The target is a flavin reductase domain protein, FMN-binding, from Micromonosporaceae; the sequence here may be only one domain of it. Proteins of this family bind the flavin cofactor FMN.

Target sequence: MPEQAHPAVFTRPIDVAGFREAMSTMVAPVTVVTARDALGEPFGFTASAVASLSLEPPLLLVCADRRAGSHDPLVAAAHFCVNVMGANGKNLALRFGSHRSDKFDNVETEESFGGTPSLPAALSRIFCTVHGLRDGGDHTIVLGRVTAFQRRSGEPLAWWGRGFQRLARVP

The binder is an 84-residue helical minibinder, and its starting sequence is the first parent sequence.

Starting binder: SDPFAELVDFAARLVEEAAEEVAAAGGGASERRLRRFRRLLEAYEAFERAYRDARRRGLSDDETRAALRRRYKEMLRAHQEWNR

A model of the two together, with the target as the first chain:
Amino acid sequence: MPEQAHPAVFTRPIDVAGFREAMSTMVAPVTVVTARDALGEPFGFTASAVASLSLEPPLLLVCADRRAGSHDPLVAAAHFCVNVMGANGKNLALRFGSHRSDKFDNVETEESFGGTPSLPAALSRIFCTVHGLRDGGDHTIVLGRVTAFQRRSGEPLAWWGRGFQRLARVP
Amino acid sequence: SDPFAELVDFAARLVEEAAEEVAAAGGGASERRLRRFRRLLEAYEAFERAYRDARRRGLSDDETRAALRRRYKEMLRAHQEWNR
Repeated sequence: MPEQAHPAVFTRPIDVAGFREAMSTMVAPVTVVTARDALGEPFGFTASAVASLSLEPPLLLVCADRRAGSHDPLVAAAHFCVNVMGANGKNLALRFGSHRSDKFDNVETEESFGGTPSLPAALSRIFCTVHGLRDGGDHTIVLGRVTAFQRRSGEPLAWWGRGFQRLARVP
Repeated sequence: SDPFAELVDFAARLVEEAAEEVAAAGGGASERRLRRFRRLLEAYEAFERAYRDARRRGLSDDETRAALRRRYKEMLRAHQEWNR
């Protein structure tokens, strides 16, 4: 007897919709990346393409869309903060994922050493120096060397199925 | 080193990359693409001119940041449009 029929497999060339569908099956963190541009103005954007990369040296990566207004300021920056959002951080994540010009208005921020803005409301704040840049097609892979972090108690906010999710413990 | 000169060099590389893409198209770039390239080049030239003016005037670092802010934002916007 043949093994089970293959599940629905897309055998045609991957298009944008198919790629997005495939990626939507992966759970991702909800983060807000914050920094100052080269002239000192704070900026930030919501990012789910963030991952741990290396222990020695301690690296993470952020994939920055070349088409986004935050791309050029980030690749020119020396420092940034990855603000990992907690379960109650949906509204901040939506705010920093928008095209608003006033993202920081009435948002509590703190500065780290060197003046990097961070969001104290975040579950954790991971402070980075830019370690390197790599070509990622329509994104730049920004390598961040982790120099410090601060953490609060709480549960993370997750991104899955193109939506915000809370985590549930598996029984 | 001079962080503003480094920023101008960064902006120049953005223009150089765009110019290489136009050249690689070998005359095949759309009118919209060429219009966006021209806007990017103009924004860069205005930004670079503002930097030269700040240096000629001997502005402090804070004064230079203020003098460059608008042109830098225009440069970033033009490059974002180039990439759309």

The site is a compact patch with three kinds of surface. The target's L39, with A38 beside it, offers a greasy knob on a loop, flanked by strand residues D37, G40 and E41, two of them acidic. A short helical stretch gives D72, P73, V75 and A76, which is mostly greasy with one acid. Between them runs the loop R66, R67, A68 and G69, which begins with two positive charges and exposes some backbone.

The starting binder meets this patch with helices 1 and 3. From helix 1, F4 and L7 rest against the target's L39, L7 also touches A38, and F10 lies on D72, V75 and A76. From helix 3, R65 and Y72 cover L39, R69 and K73 pair with the acid E41, and R69 also hydrogen-bonds to the backbone of L39. Further along, L76 sits on D72 and P73, H79 hydrogen-bonds to D72, and Q80 and N83 hydrogen-bond to the backbone of R67 and R66. Helix 2 stays away from the target.

All the structures and all the effects on binding described here are computed by a prediction model; none has been measured in a laboratory. Each trial is compared with the parent sequence, which is replaced only when a variant is predicted to beat it.

Trial 1 pairs two swaps in the binder, R69L/R84Q. Together they are predicted to weaken binding to the target, and by a large margin, so the parent sequence stays. In the parent, R69 forms a salt bridge with the target's E41, hydrogen-bonds to the backbone of L39 and lies along both residues, while R84, at the chain's end, only grazes R67. The model finds no reliable placement for the variant, so its new contacts cannot be read. Leucine has no charge to offer E41, which probably hurts, but this trial alone cannot divide the loss between the two swaps.

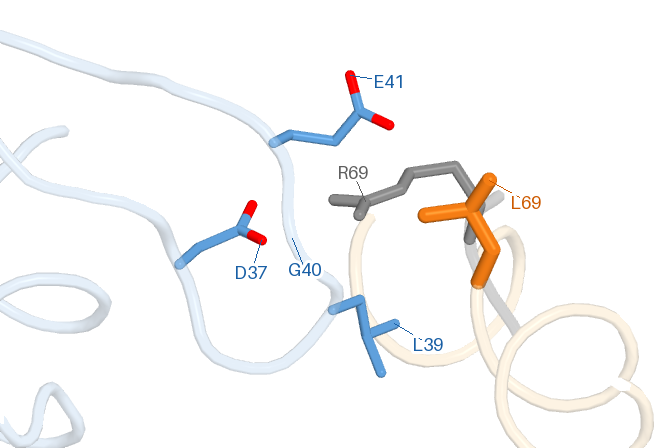
R69L in the binder, with the old side chain in gray, the new one in orange and the target's D37, L39, G40 and E41 in blue. Here and below, any dashes link polar atoms that lie close in one sampled model; the discussion ignores those that don't recur across predictions.

Trial 2 is R77A, on helix 3. Swapping it in is predicted to leave the binder an equally good binder of the target, and the parent sequence is kept. R77 has no lasting contact with the target, and neither does the alanine. Trimming a long charged side chain that touches nothing on the target plausibly costs nothing there.

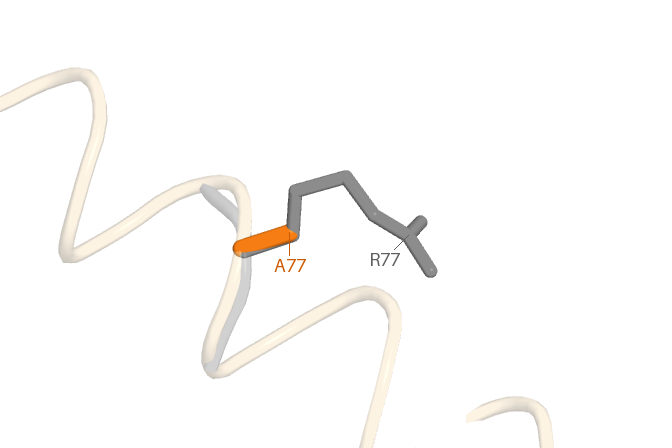
R77A in the binder, at a position with no target residue close enough to draw.

Trial 3 is H79R, near the end of helix 3. For predicted binding, variant against parent sequence, the advantage goes to the parent, which stays. H79 hydrogen-bonds to the target's D72 and rests against it. Arginine might look attractive beside an acid, yet the variant has no dependable modelled pose. A likely reason is size: arginine is longer and bulkier than the histidine it replaces.

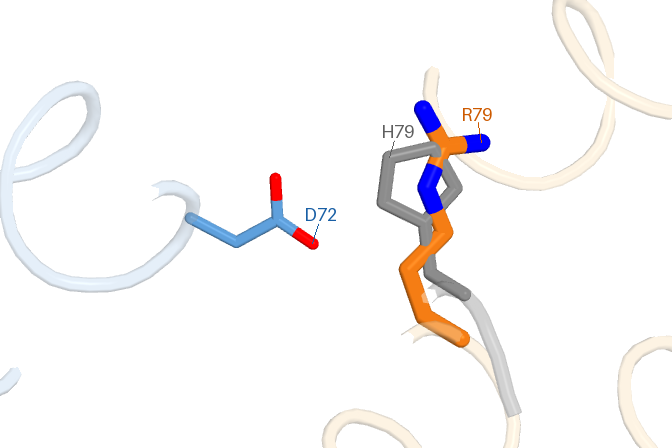
H79R in the binder, beside the target's D72.

Trial 4 is F10I, on the face of helix 1 that meets the target. The variant is probably looser than the parent sequence, by the model's estimate, and is dropped. F10 spreads over the target's D72, V75 and A76. Isoleucine is still greasy but smaller and without the aromatic ring, so it probably covers less of that surface. The prediction does not fix where it would sit.

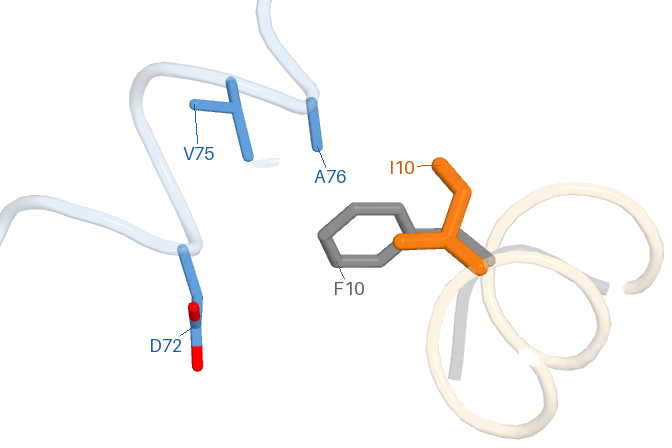
F10I in the binder, facing the target's D72, V75 and A76.

Trial 5 combines F10Y/Y72L, one swap on each of the two contacting helices. In terms of binding the target, the pair presumably makes the binder far inferior to the parent sequence, which is retained. F10 covers D72, V75 and A76 of the target, and Y72 covers L39; for the variant, neither contact can be read with confidence. Tyrosine adds a polar group where a purely greasy ring had been, and leucine removes a ring over L39. Either could contribute, and nothing here separates them.

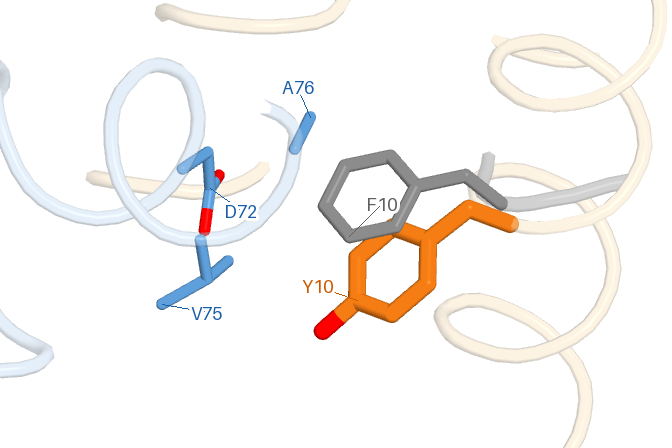
F10Y in the binder, laid onto the earlier design's pose, with the target's D72, V75 and A76.

Trial 6 is L7Y, also on the contacting face of helix 1. Under this swap, the predicted affinity of the binder moves downward, and the parent sequence remains. L7 nestles against the target's A38 and L39, a small greasy surface. Tyrosine is larger and carries a polar group, so it may be too big for the space leucine fills. The variant's own arrangement is left unresolved.

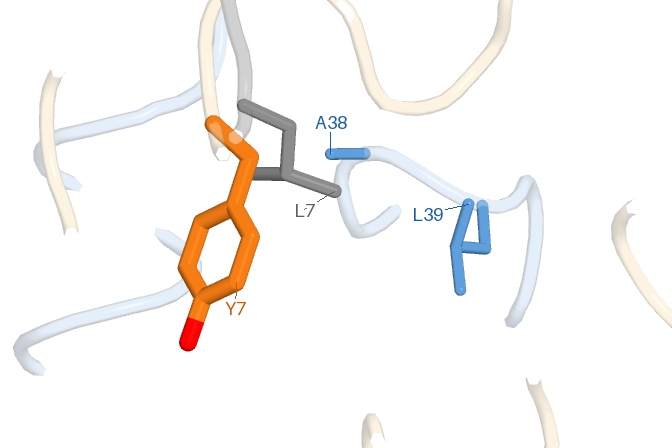
L7Y in the binder, laid onto the earlier design's pose, with the target's A38 and L39.

Trial 7 is A23E, near the far end of helix 1. The swap is predicted to strengthen binding to the target, so A23E is carried forward and the parent sequence now has E23. Neither the alanine nor the glutamate has a lasting contact with the target. The contacts therefore do not explain the gain, and it should not be read as a new interaction.

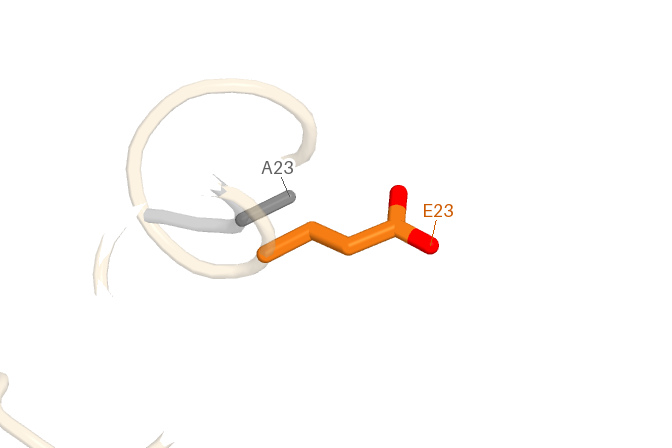
A23E in the binder, with no target residue close enough to draw.

Trial 8 is R38E, on helix 2. Swapping it in is expected to leave the binder an equally good binder of the target, and the parent sequence is unchanged. The swap reverses a charge, but on a helix that stays clear of the target, and neither side chain makes a steady contact. Distance is the probable reason the reversal goes unnoticed.

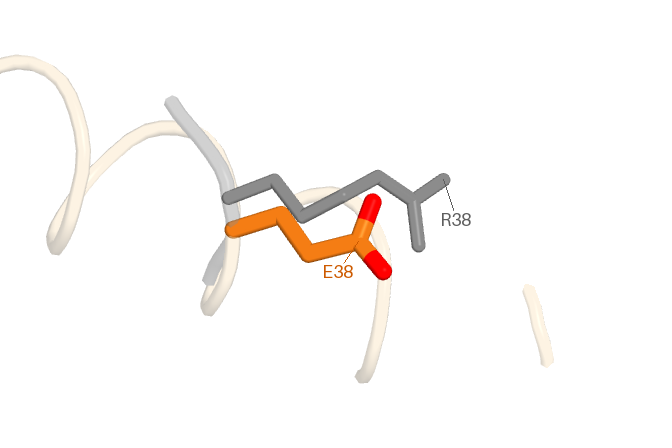
R38E in the binder, with no target residue close enough to draw.

Trial 9 is R36A, on the same helix. For predicted binding, variant against parent sequence, the advantage is the parent's, and the swap is not kept. Position 36 touches nothing on the target before or after. What changes is around the target's L39: the binder's F4, L7 and R65 lose their hold on it, while R69 and K73 gain one. That reshuffling accompanies the loss, but the contacts do not show how a swap on helix 2 would cause it.

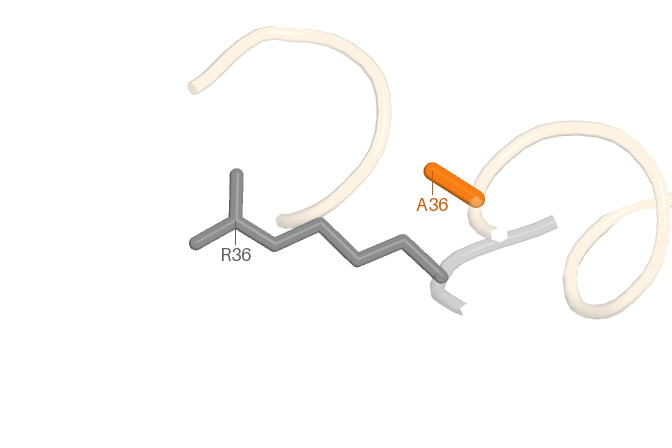
R36A in the binder, with no target residue close enough to draw.

Trial 10 joins E31P/N83L, at the start of helix 2 and near the end of helix 3. The variant is probably much looser than the parent sequence, as modelled, and is set aside. E31 has no steady contact with the target, whereas N83 lies against R67. No trustworthy pose emerges for the variant. Leucine gives up the polar group that asparagine presents to this charged, polar loop, which may matter, but proline can also disturb a helix, and the two effects are not separated.

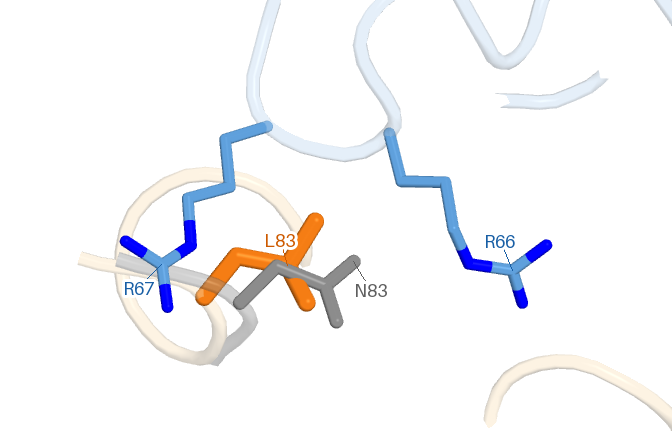
N83L in the binder, near the target's R66 and R67.

Trial 11 is R69Y, on helix 3. In terms of binding the target, this swap presumably makes the binder far inferior to the parent sequence, which stays in place. In the current parent, R69 has only light contact with the target's L39 and E41. Tyrosine could still offer a ring to L39, but it lacks the positive charge that suits an acidic neighbor, and that is the likely cost. Its placement in the model is too uncertain to describe.

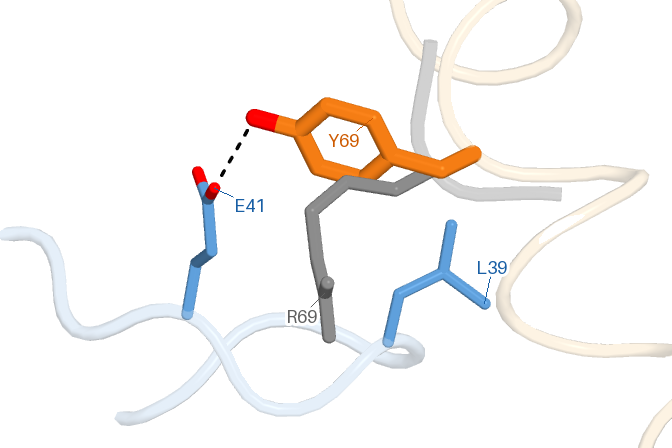
R69Y in the binder, beside the target's L39 and E41.

Trial 12 is V22I, near the end of helix 1. Under this swap, the predicted affinity does not move, and the parent sequence is kept. Valine and isoleucine are both greasy and differ by a single carbon, and neither reaches the target. So small a change, away from the interface, would be expected to pass unnoticed.

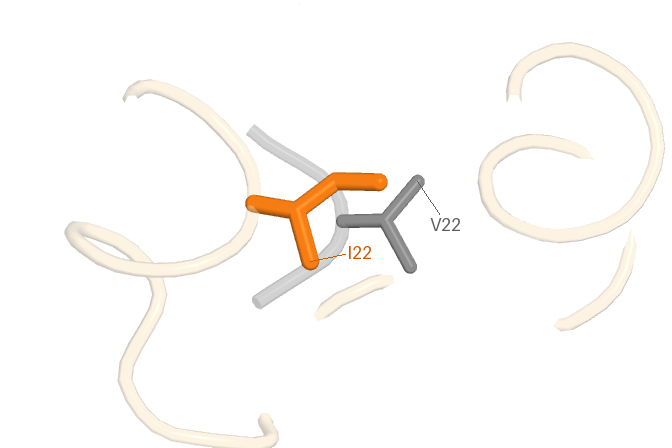
V22I in the binder, with no target residue close enough to draw.

Trial 13 is R84Q, the binder's last residue, this time on its own. It is predicted to strengthen binding to the target, and Q84 joins E23 in the parent sequence. R84 has no lasting contact in the current parent, while Q84 hydrogen-bonds to the backbone of the target's R67. Losing a positive charge beside an arginine-bearing loop, and gaining that bond, plausibly both help. The result also suggests that R84Q is not what sank the pair in trial 1, though the parent has changed since by A23E.

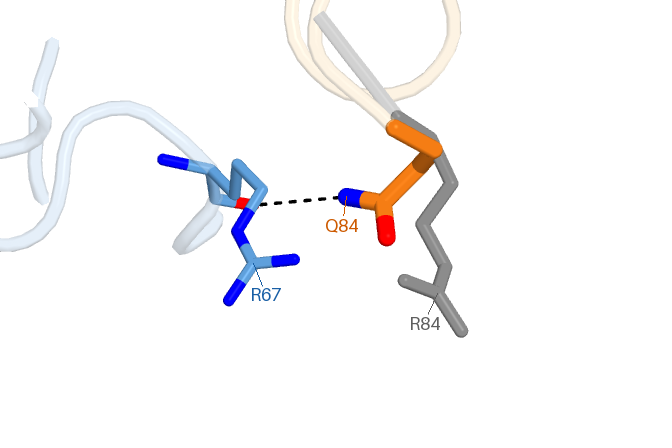
R84Q in the binder, next to the target's R67.

Trial 14 is H79R, now tested in the parent that carries E23 and Q84. Swapping it in is predicted to leave a much weaker binder of the target, so H79 stays. The histidine again hydrogen-bonds to the target's D72 and rests on it, and again the arginine variant has no pose worth interpreting. The bulk of arginine remains a reasonable suspect.

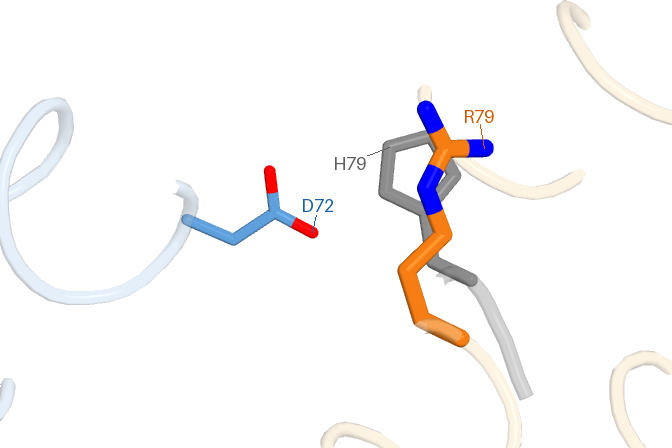
H79R in the binder that carries E23 and Q84, beside the target's D72.

Trial 15 pairs A11F/R70P, on helices 1 and 3. For predicted binding, variant against parent sequence, the advantage goes to the variant, and both swaps are carried forward. Neither position has a steady contact with the target, before or after. Elsewhere, the binder's Y72 now also reaches the target's D37. That extra contact may be part of the gain, but the trial does not show which swap brings it, or whether both are needed.

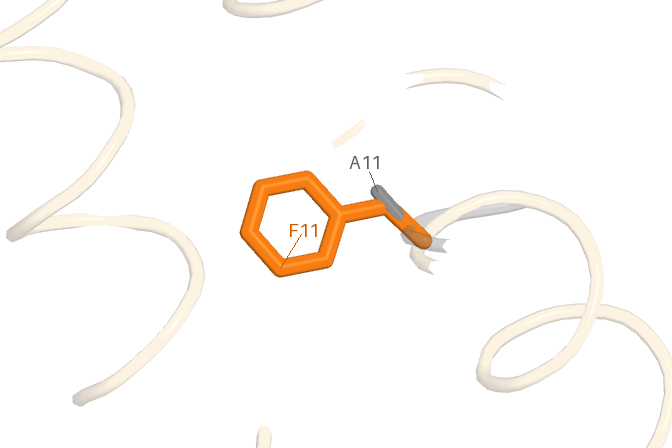
A11F in the binder, with no target residue close enough to draw.

Trial 16 is E16D/H79R, made in the parent that now has F11, E23, P70 and Q84. The variant is probably far looser than the parent sequence, by prediction, and is rejected. Position 16 has no steady target contact with either acid. This time R79 can be seen: it forms a salt bridge with the target's D72 and lies against it, but it also comes close to the positively charged R66. That repulsion may offset the new salt bridge, although E16D has not been tested alone.

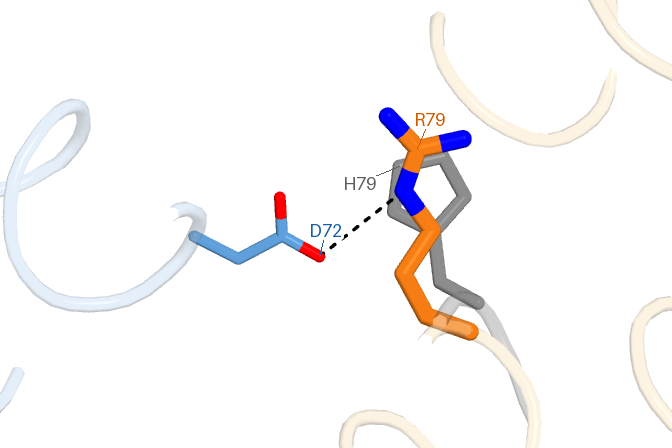
H79R in the binder, from the pair E16D/H79R, beside the target's D72.

Trial 17 is H79R alone in the same parent. In terms of binding the target, it presumably makes the binder far inferior to the parent sequence, which is retained. H79 keeps its hydrogen bond to D72 in the parent; the variant's contacts cannot be read reliably. With no companion swap, the predicted loss here belongs to H79R itself, and arginine's size or its charge near R66 could account for it.

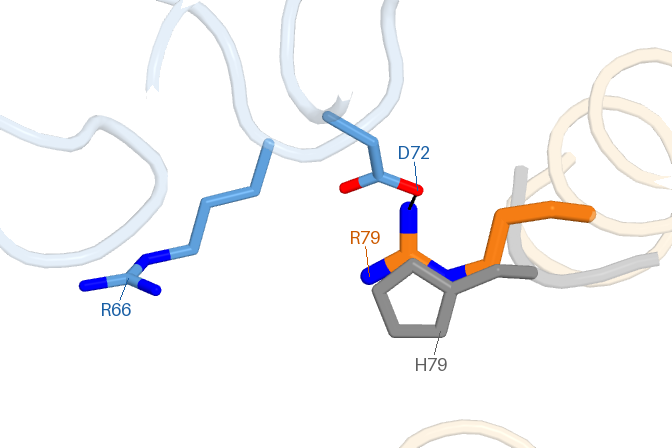
H79R as a single swap in the binder, with the target's R66 and D72.

Trial 18 is D9A/H79R, which adds a swap on helix 1. Under this pair, the predicted affinity moves sharply downward, and neither swap is kept. D9 has no steady contact with the target, while H79 has its usual bond to D72. The model offers no firm pose for the variant. Since H79R alone already costs a great deal in this parent, it probably accounts for much of the loss; what D9A does is unknown.

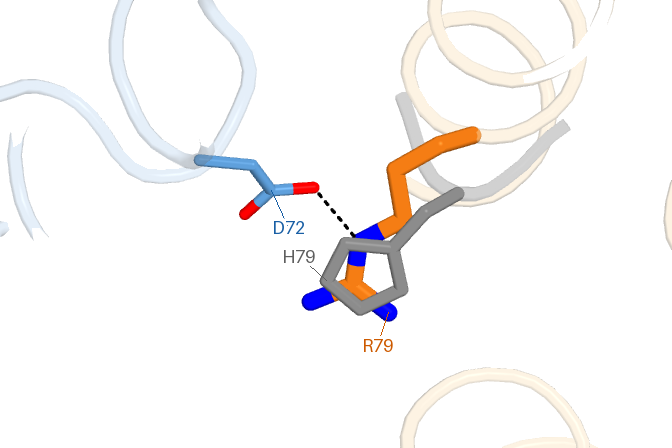
H79R in the binder, from the pair D9A/H79R, beside the target's D72.

The overall best is the parent sequence left standing after trial 18, the starting binder with A11F, A23E, R70P and R84Q. It is predicted to bind far better than the starting binder.

Final binder: SDPFAELVDFFARLVEEAAEEVEAAGGGASERRLRRFRRLLEAYEAFERAYRDARRRGLSDDETRAALRPRYKEMLRAHQEWNQ

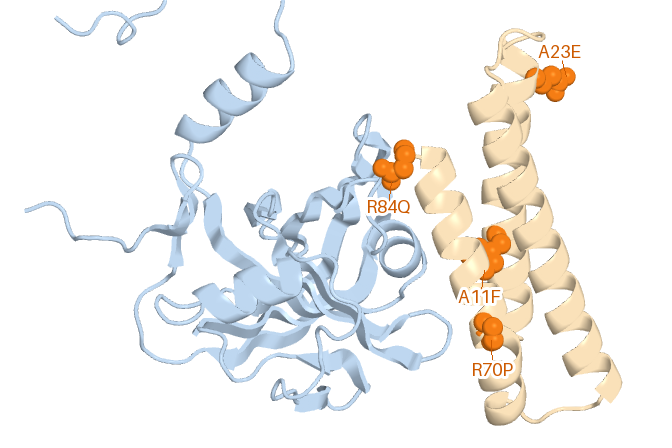
The whole final complex, with the target in pale blue, the binder in pale orange and the side chains that differ from the starting binder as orange spheres.

What the predictions favor for this target is a two-helix face with a different chemistry for each part of the patch. Around the target's L39 and A38, they favor greasy and aromatic cover: F4, L7 and Y72 supply it in the final model, with R65 lying alongside. At position 7, leucine is preferred to the larger tyrosine. At position 10, phenylalanine over D72, V75 and A76 is preferred to isoleucine; tyrosine there was tried only together with Y72L, so the case against it is weaker. L76 adds greasy contact with D72 and P73.

Beside the acids D37 and E41, the predictions favor a positive charge at position 69. Tyrosine there is costly by itself, and leucine is costly in a pair whose other member, R84Q, later does well alone. In the final model, R69 pairs with D37 and still lies against L39 and E41.

At D72, a positive charge is not enough. Histidine at position 79 outperforms arginine in every background tried, even in the one model where arginine forms a salt bridge. Along the loop from R66 to A68, neutral polar side chains suit the exposed backbone: Q80, N83 and Q84 all hydrogen-bond to it. Extra positive charge close to R66 and R67 looks best avoided, as does leucine at position 83, though that swap was tested only alongside E31P.

Away from the interface, a lack of contact does not guarantee a lack of effect. R77A, R38E and V22I are predicted to be neutral, but R36A is harmful and A23E helpful, for reasons the contacts do not reveal. A11F and R70P are best kept together until each is tested alone. F4, R65, L76 and Q80 were never varied, so their importance is inferred only from where they sit.